Designing a nanobody against an Arthrobacter inhibitor of cysteine peptidase

The target is an inhibitor of cysteine peptidase from Arthrobacter. Its site consists mainly of beta strands, which mix hydrophobic and charged side chains, and a loop rich in small residues.

Target sequence: MPVHVITVKSGELFIIELPANPSTGYQWSVVDVPHALELVEEHFTPAITGTTAAGVPAAVGSGGIHTFNFMANGTGEVEIQFDLKRVWESEAIERRKFTVLVS

Starting nanobody: QVQLQESGGGLVQAGGSLRLSCAVSGSTSNIIFMDWYRQAPGKQRELVASLPSSGHTDYADSVKGRFTITRDNAKNTVYLQMNSLKPEDTAVYYCHAQTFRIRISSGAWDYWGQGTQVTVSS

Structure prediction before any mutation:
Amino acid sequence: MPVHVITVKSGELFIIELPANPSTGYQWSVVDVPHALELVEEHFTPAITGTTAAGVPAAVGSGGIHTFNFMANGTGEVEIQFDLKRVWESEAIERRKFTVLVS
Amino acid sequence: QVQLQESGGGLVQAGGSLRLSCAVSGSTSNIIFMDWYRQAPGKQRELVASLPSSGHTDYADSVKGRFTITRDNAKNTVYLQMNSLKPEDTAVYYCHAQTFRIRISSGAWDYWGQGTQVTVSS
């Protein structure tokens, strides 16, 4: 499983954007925000506001982008994990990990 | 960059079956979902099937029980098995990849294949 590395300075914001379709009941959530980071804000934007290769008109049944805004408050190497699951289910259908190096 | 190439479309009689393939290449580690969409003449493009890496699939109501999306990771290929085809399934079928993005880099949110025509005769 590939590990994605994010390098930021303390006091900087960074954003992780994850595709989702909440109409299916599946939602992204952060599993334990490490103390060096603060989740400042999160929101969902429908796909009809897509920005690049999707210049085509909105598709029926499409989802959108779940945006997570973080502030880097401490220093060091920490890990963020995101789970895609239904709230009532214990098992995620998708998991993604990011290593954050805060200097 | 992700590149997607569909194949396997064609003409098929109602009640028949067809398997579409989508070859996936390039920088695939960002991919969260692989999808199939279709677009019939004069209609909006619609989601047919969506597959996260875990294999827990989602389908449009109109194709449930008839279509199956699968992945062969060794071949970097996604398939759409279409059974019990109806004239209403006639469309151009597109492979689609949805990726995550980290705001400190540029890149596309999603990627599309060129499409493959499926025609179902009555």

All structures and binding effects here are computed predictions, so experiments might show something different. Numbering is sequential along each chain and follows no antibody scheme. Substitutions are always in the binder, and each trial is made on and compared with the baseline, the best design so far.

1. Does the P52->L variant bind the target more tightly than the starting design does? Yes, it is predicted to bind more tightly. In CDR2, proline only grazes target I93, whereas leucine rests against target L84, I93 and E94. The longer nonpolar side chain probably covers this largely hydrophobic patch better. Nearby, binder S54 takes over from S53 in hydrogen bonding to target E94, and binder F33 loses contact with target L84. L52 joins the baseline.

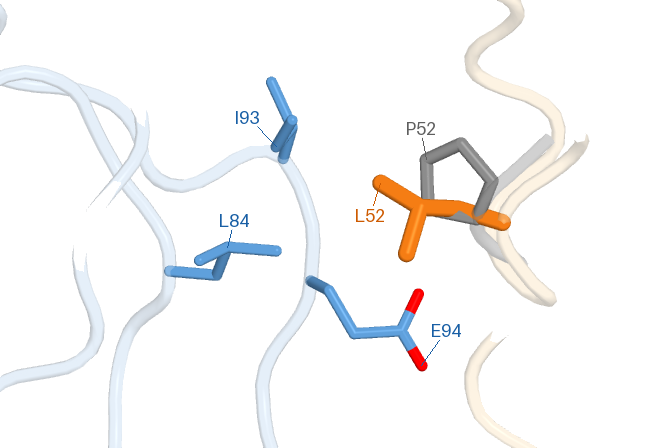
P52->L beside target L84, I93 and E94, with the old side chain gray, the new one orange and target residues blue. Each close-up shows one of several predicted models, with close polar atoms joined by dashes; the text follows the consensus of the predictions, so the two can differ.

2. For Q98->R, what is the direction of any change in binding? Upward: predicted binding improves. Both side chains at this CDR3 position lie against target P19, but arginine also hydrogen bonds to target N21. Its longer reach and hydrogen-donating tip plausibly account for the gain. R98 is carried forward.

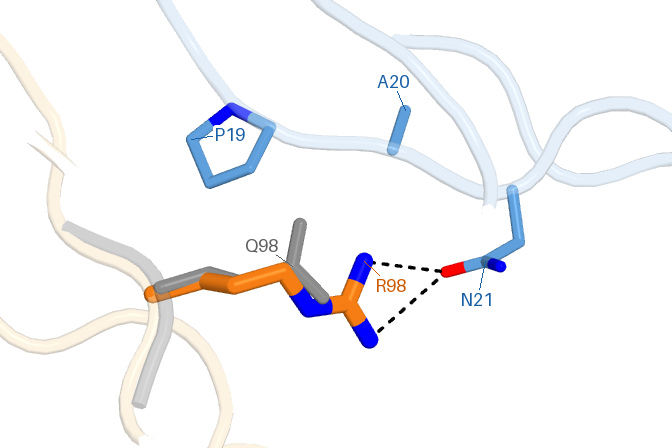
Q98->R with target P19, A20 and N21.

3. Should L52->R be considered a gain-of-binding variant? No, it is predicted to lose binding heavily. Leucine sits against target L84, I93 and E94, while the arginine variant cannot be placed reliably, so its contacts are unknown. A long, charged side chain may be hard to bury beside the hydrophobic residues, even with a glutamate nearby. L52 stays.

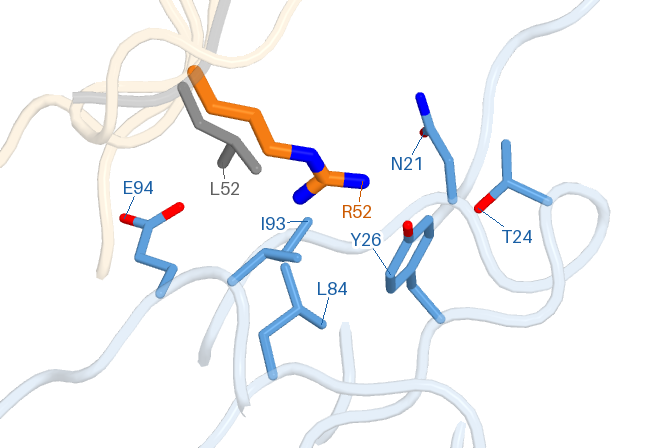
L52->R with target Y26, L84, I93 and E94.

4. Does R98->M compromise binding? Yes, modelled binding is severely compromised. Methionine still touches target P19 but gives up the hydrogen bond to target N21, and binder L52 loses contact with target E94. Length and packing alone seem insufficient here, which points to the value of arginine's polar tip. R98 stays.

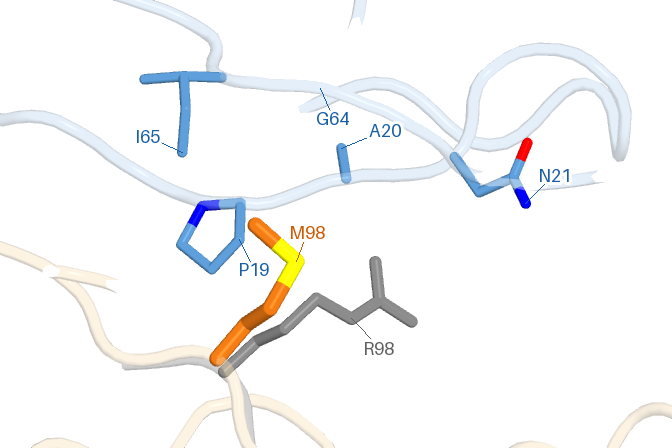
R98->M with target P19, A20, N21 and I65.

5. Is F100->L a gain, a loss or a wash? A predicted wash. In CDR3, phenylalanine contacts target H4 and F98. Leucine keeps these and adds target L18 and R96, while binder N30 gains a hydrogen bond to target H4. The added contacts bring no clear benefit, suggesting that either hydrophobic side chain serves. The baseline keeps F100.

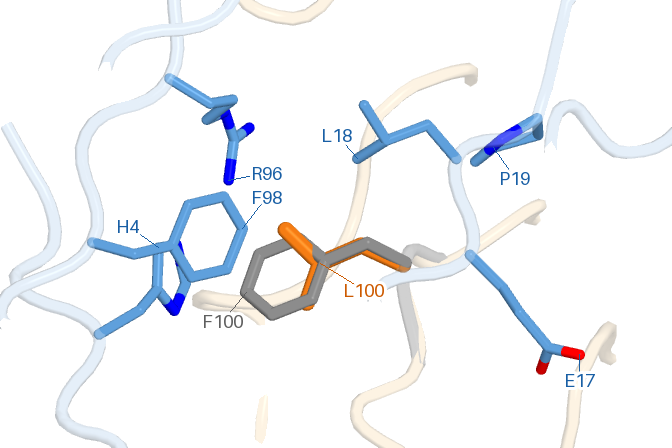
F100->L with target H4, L18, R96 and F98.

6. What does R103->S/I104->R do to the interaction? It greatly tightens the modelled interaction. At CDR3 position 103, serine gives up arginine's salt bridge to target E17, but keeps the packing and backbone pairing with target I15 and adds a hydrogen bond to that backbone. Binder I104 only brushes target T7, whereas R104 forms a salt bridge with target E12. Either new polar contact could help, and this trial cannot divide the credit. Both substitutions join the baseline.

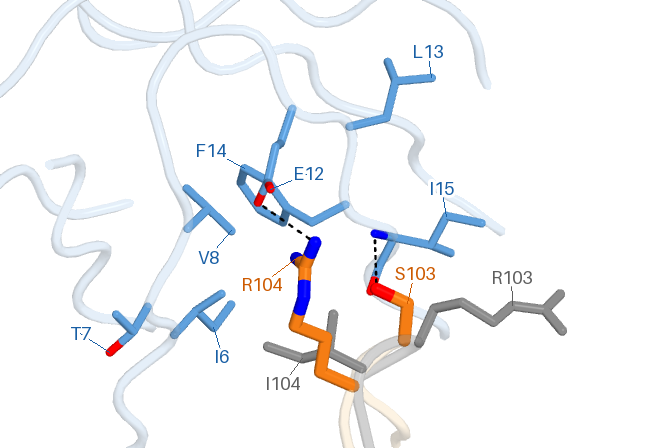
R103->S/I104->R with target T7, E12, F14 and I15.

7. Does F33->R/L52->V bind more tightly than the baseline does? No, it is expected to bind far less tightly. Binder F33, in CDR1, covers target P19 and A20, and binder L52 meets target L84, I93 and E94. The variant yields no trustworthy structure of the complex. Charge on a nonpolar surface, valine's shorter reach, or both could be responsible. Neither substitution is kept.

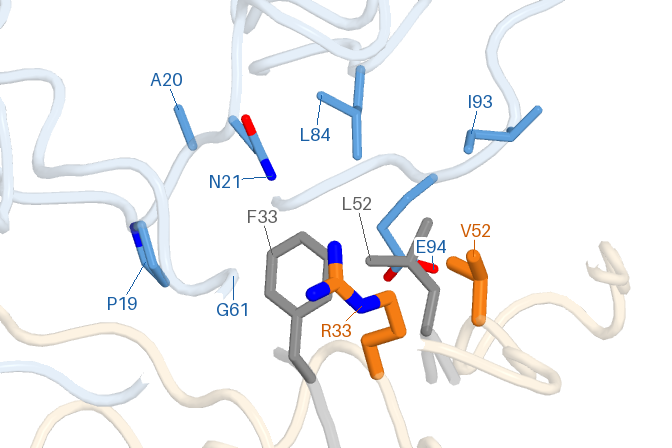
F33->R/L52->V with target P19, A20, L84, I93 and E94.

8. Which way, if any, does binding move when F100->L is made on the present baseline? There is no appreciable change in predicted binding. Phenylalanine now touches target H4, L18 and F98, and leucine retains them while adding target R96. Again the aromatic ring appears dispensable when another hydrophobic group replaces it. F100 remains.

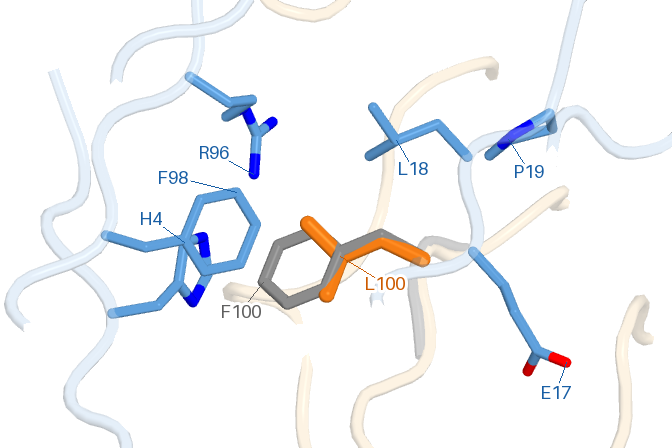
F100->L among target H4, L18, R96 and F98.

9. Does I102->T count as a gain-of-binding variant? No, the computed effect is neutral. Both residues at this CDR3 position nestle against target I6 and F98, and binder S103 picks up contact with target F14. Threonine is branched like isoleucine, which may preserve the fit despite its hydroxyl. The baseline keeps I102.

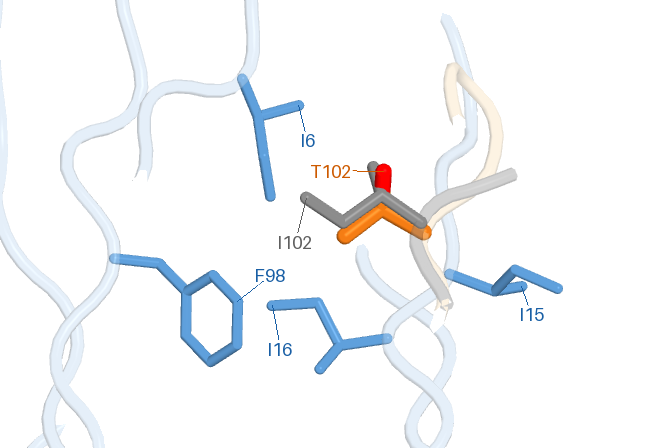
I102->T with target I6, I15, I16 and F98.

10. Is binding compromised by S54->R/R101->G? Yes, badly, in the prediction. In CDR2, R54 loses serine's side-chain hydrogen bonds to target E94 and the backbone of target I93, and brings positive charge close to target R95. In CDR3, G101 keeps the backbone pairing with target E17 but loses the salt bridge and packing there. Either change could be costly, and both are discarded.

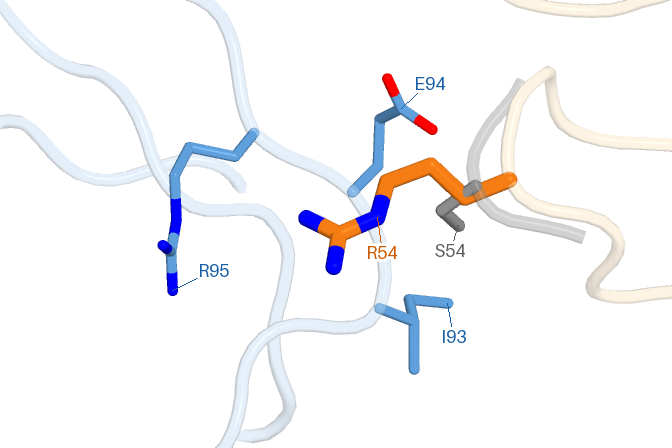
S54->R with target I93, E94 and R95.

11. A quick check on I32->L/R98->D: gain, loss or wash? A large predicted loss. In CDR1, leucine keeps isoleucine's contacts with target P19 and R96 and adds target W28 and E94. Binder D98 touches target P19 but lacks the bond to target N21. Binder I31 also loses its backbone bond to target R96, and binder L52 parts from target L84 and E94. Losing arginine fits trial 4, though the CDR1 substitution may contribute. The baseline stands.

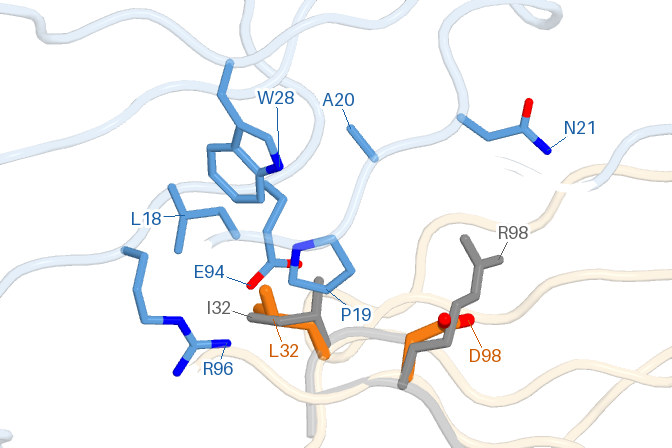
I32->L/R98->D with target P19, N21, W28, E94 and R96.

12. What effect does S53->N/W109->M have on the interaction? Nothing notable; the modelled interaction holds. In CDR2, serine's hydrogen bond to target R96 gives way to glancing contacts from asparagine. In CDR3, methionine lies against target E17 and I65, as tryptophan does. Neither that bond nor the large ring seems essential, unless opposing effects cancel. Neither substitution is adopted.

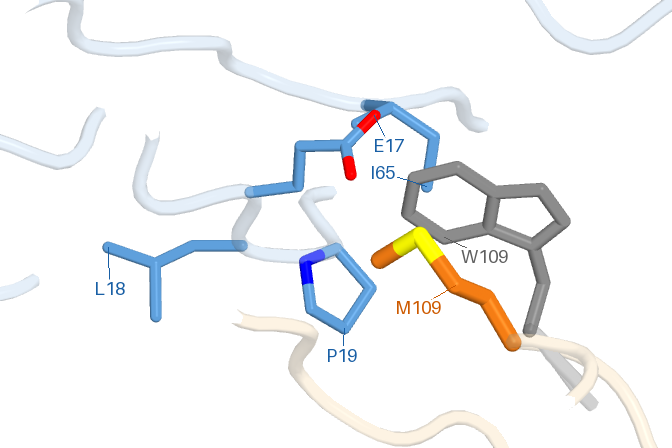
W109->M with target E17, L18, P19 and I65.

13. Does R101->N/I102->F hold the target more tightly than the baseline does? No, much less tightly, according to the prediction. Binder R101 forms a salt bridge with target E17, and binder I102 fits against target I6 and F98. The variant's placement is too uncertain to assign contacts. Asparagine removes the charge and phenylalanine may crowd the strands, but both explanations are conjecture. The baseline is unchanged.

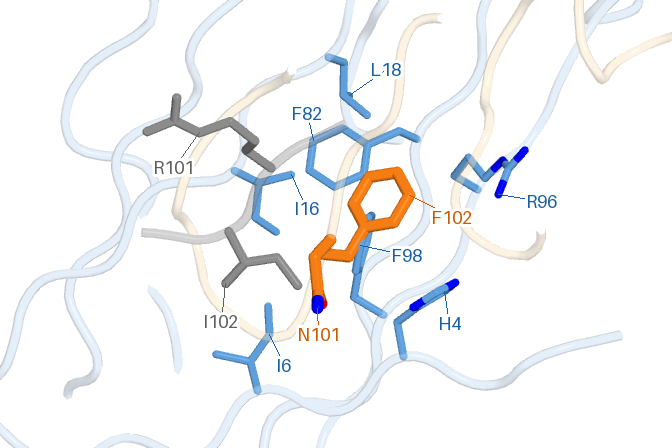
R101->N/I102->F laid onto the earlier design's pose, with target I6, I16, L18 and F98.

14. In which direction, if any, does D58->N/R101->E shift binding? Downward: computed binding deteriorates. CDR2 position 58 hardly reaches target T24 with either residue. Binder E101 retains the backbone pairing with target E17 but loses the packing and salt bridge, since an acid cannot complement that glutamate's charge. This reversal is the likelier cause, although it is not tested alone. Both substitutions are dropped.

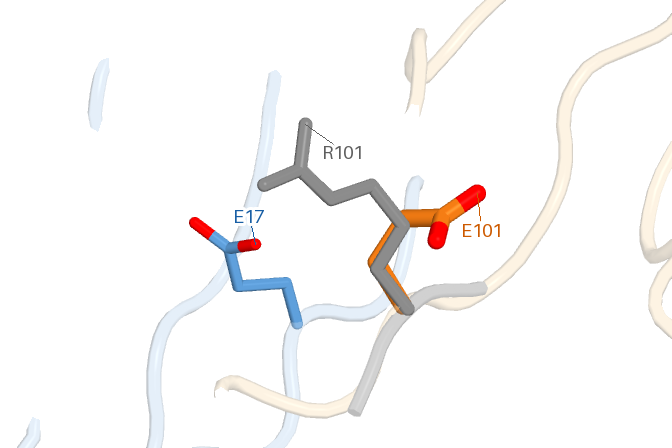
R101->E with target E17.

15. Should D58->G/F100->D be called a gain-of-binding variant? No, it is expected to lose binding. Glycine removes only a faint contact with target T24. Binder D100 still meets target F98 but loses phenylalanine's contacts with target H4 and L18. A short, charged group probably suits this patch less well than phenylalanine or leucine, though glycine's flexibility could also matter. Neither is carried forward.

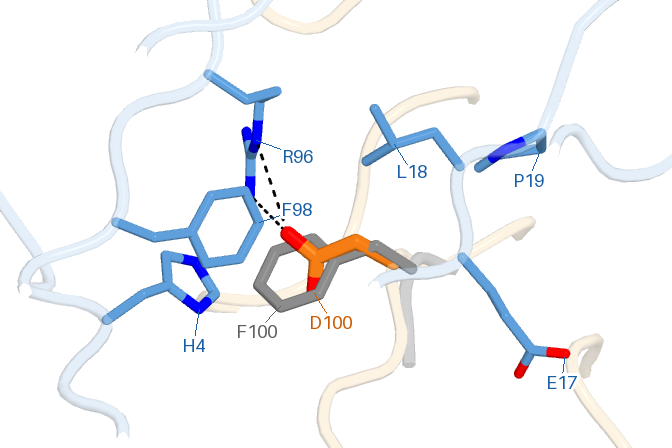
F100->D with target H4, L18, R96 and F98.

16. Does L52->F/R104->F compromise binding? Yes, predicted binding falls sharply. Binder F52 retains leucine's contacts with target L84 and I93 but not target E94. Binder F104 leans on target I15 and gives up the salt bridge to target E12. The lost charge pair, an awkward ring at position 52, or both may explain the drop. The baseline stands.

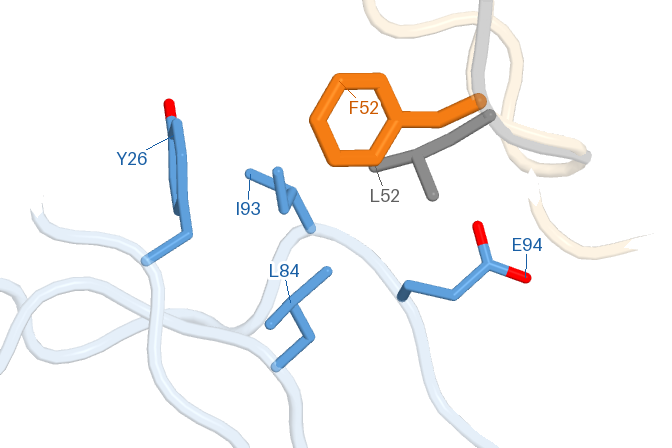
L52->F with target Y26, L84, I93 and E94.

The best design overall comes from trial 6 and carries P52->L/Q98->R/R103->S/I104->R. It is predicted to bind far better than the starting nanobody, and its interface is modelled with confidence.

Final sequence: QVQLQESGGGLVQAGGSLRLSCAVSGSTSNIIFMDWYRQAPGKQRELVASLLSSGHTDYADSVKGRFTITRDNAKNTVYLQMNSLKPEDTAVYYCHARTFRISRSSGAWDYWGQGTQVTVSS

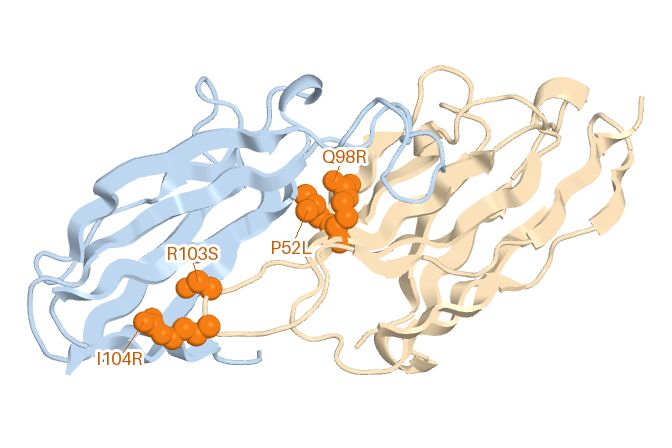
The whole final complex, with the target pale blue, the binder pale orange and side chains that differ from the start as orange spheres.

The predictions favor a binder whose CDR3 pairs its backbone with target I15 and E17 and offers arginines to nearby polar groups: binder R98 to target N21, binder R101 to target E17, and binder R104 to target E12, with serine at 103. The evidence is most direct for position 98, since the others change only in paired substitutions. On the nonpolar surfaces, the predictions favor leucine at binder position 52 and accept phenylalanine or leucine at 100 and isoleucine or threonine at 102. Binder F33 over target P19 and binder S54 bonded to target E94 appear worth keeping. Framework residues Y37, Q44, R45 and L47 hold the target loop from A58 to S62, though no trial tests them.

The predictions disfavor arginine at binder position 52 and methionine at 98. With less certainty, the paired trials also argue against arginine at 33 or 54, valine or phenylalanine at 52, acids at 98 or 100, a bulky ring at 102, and removing the positive charge at 101 or 104.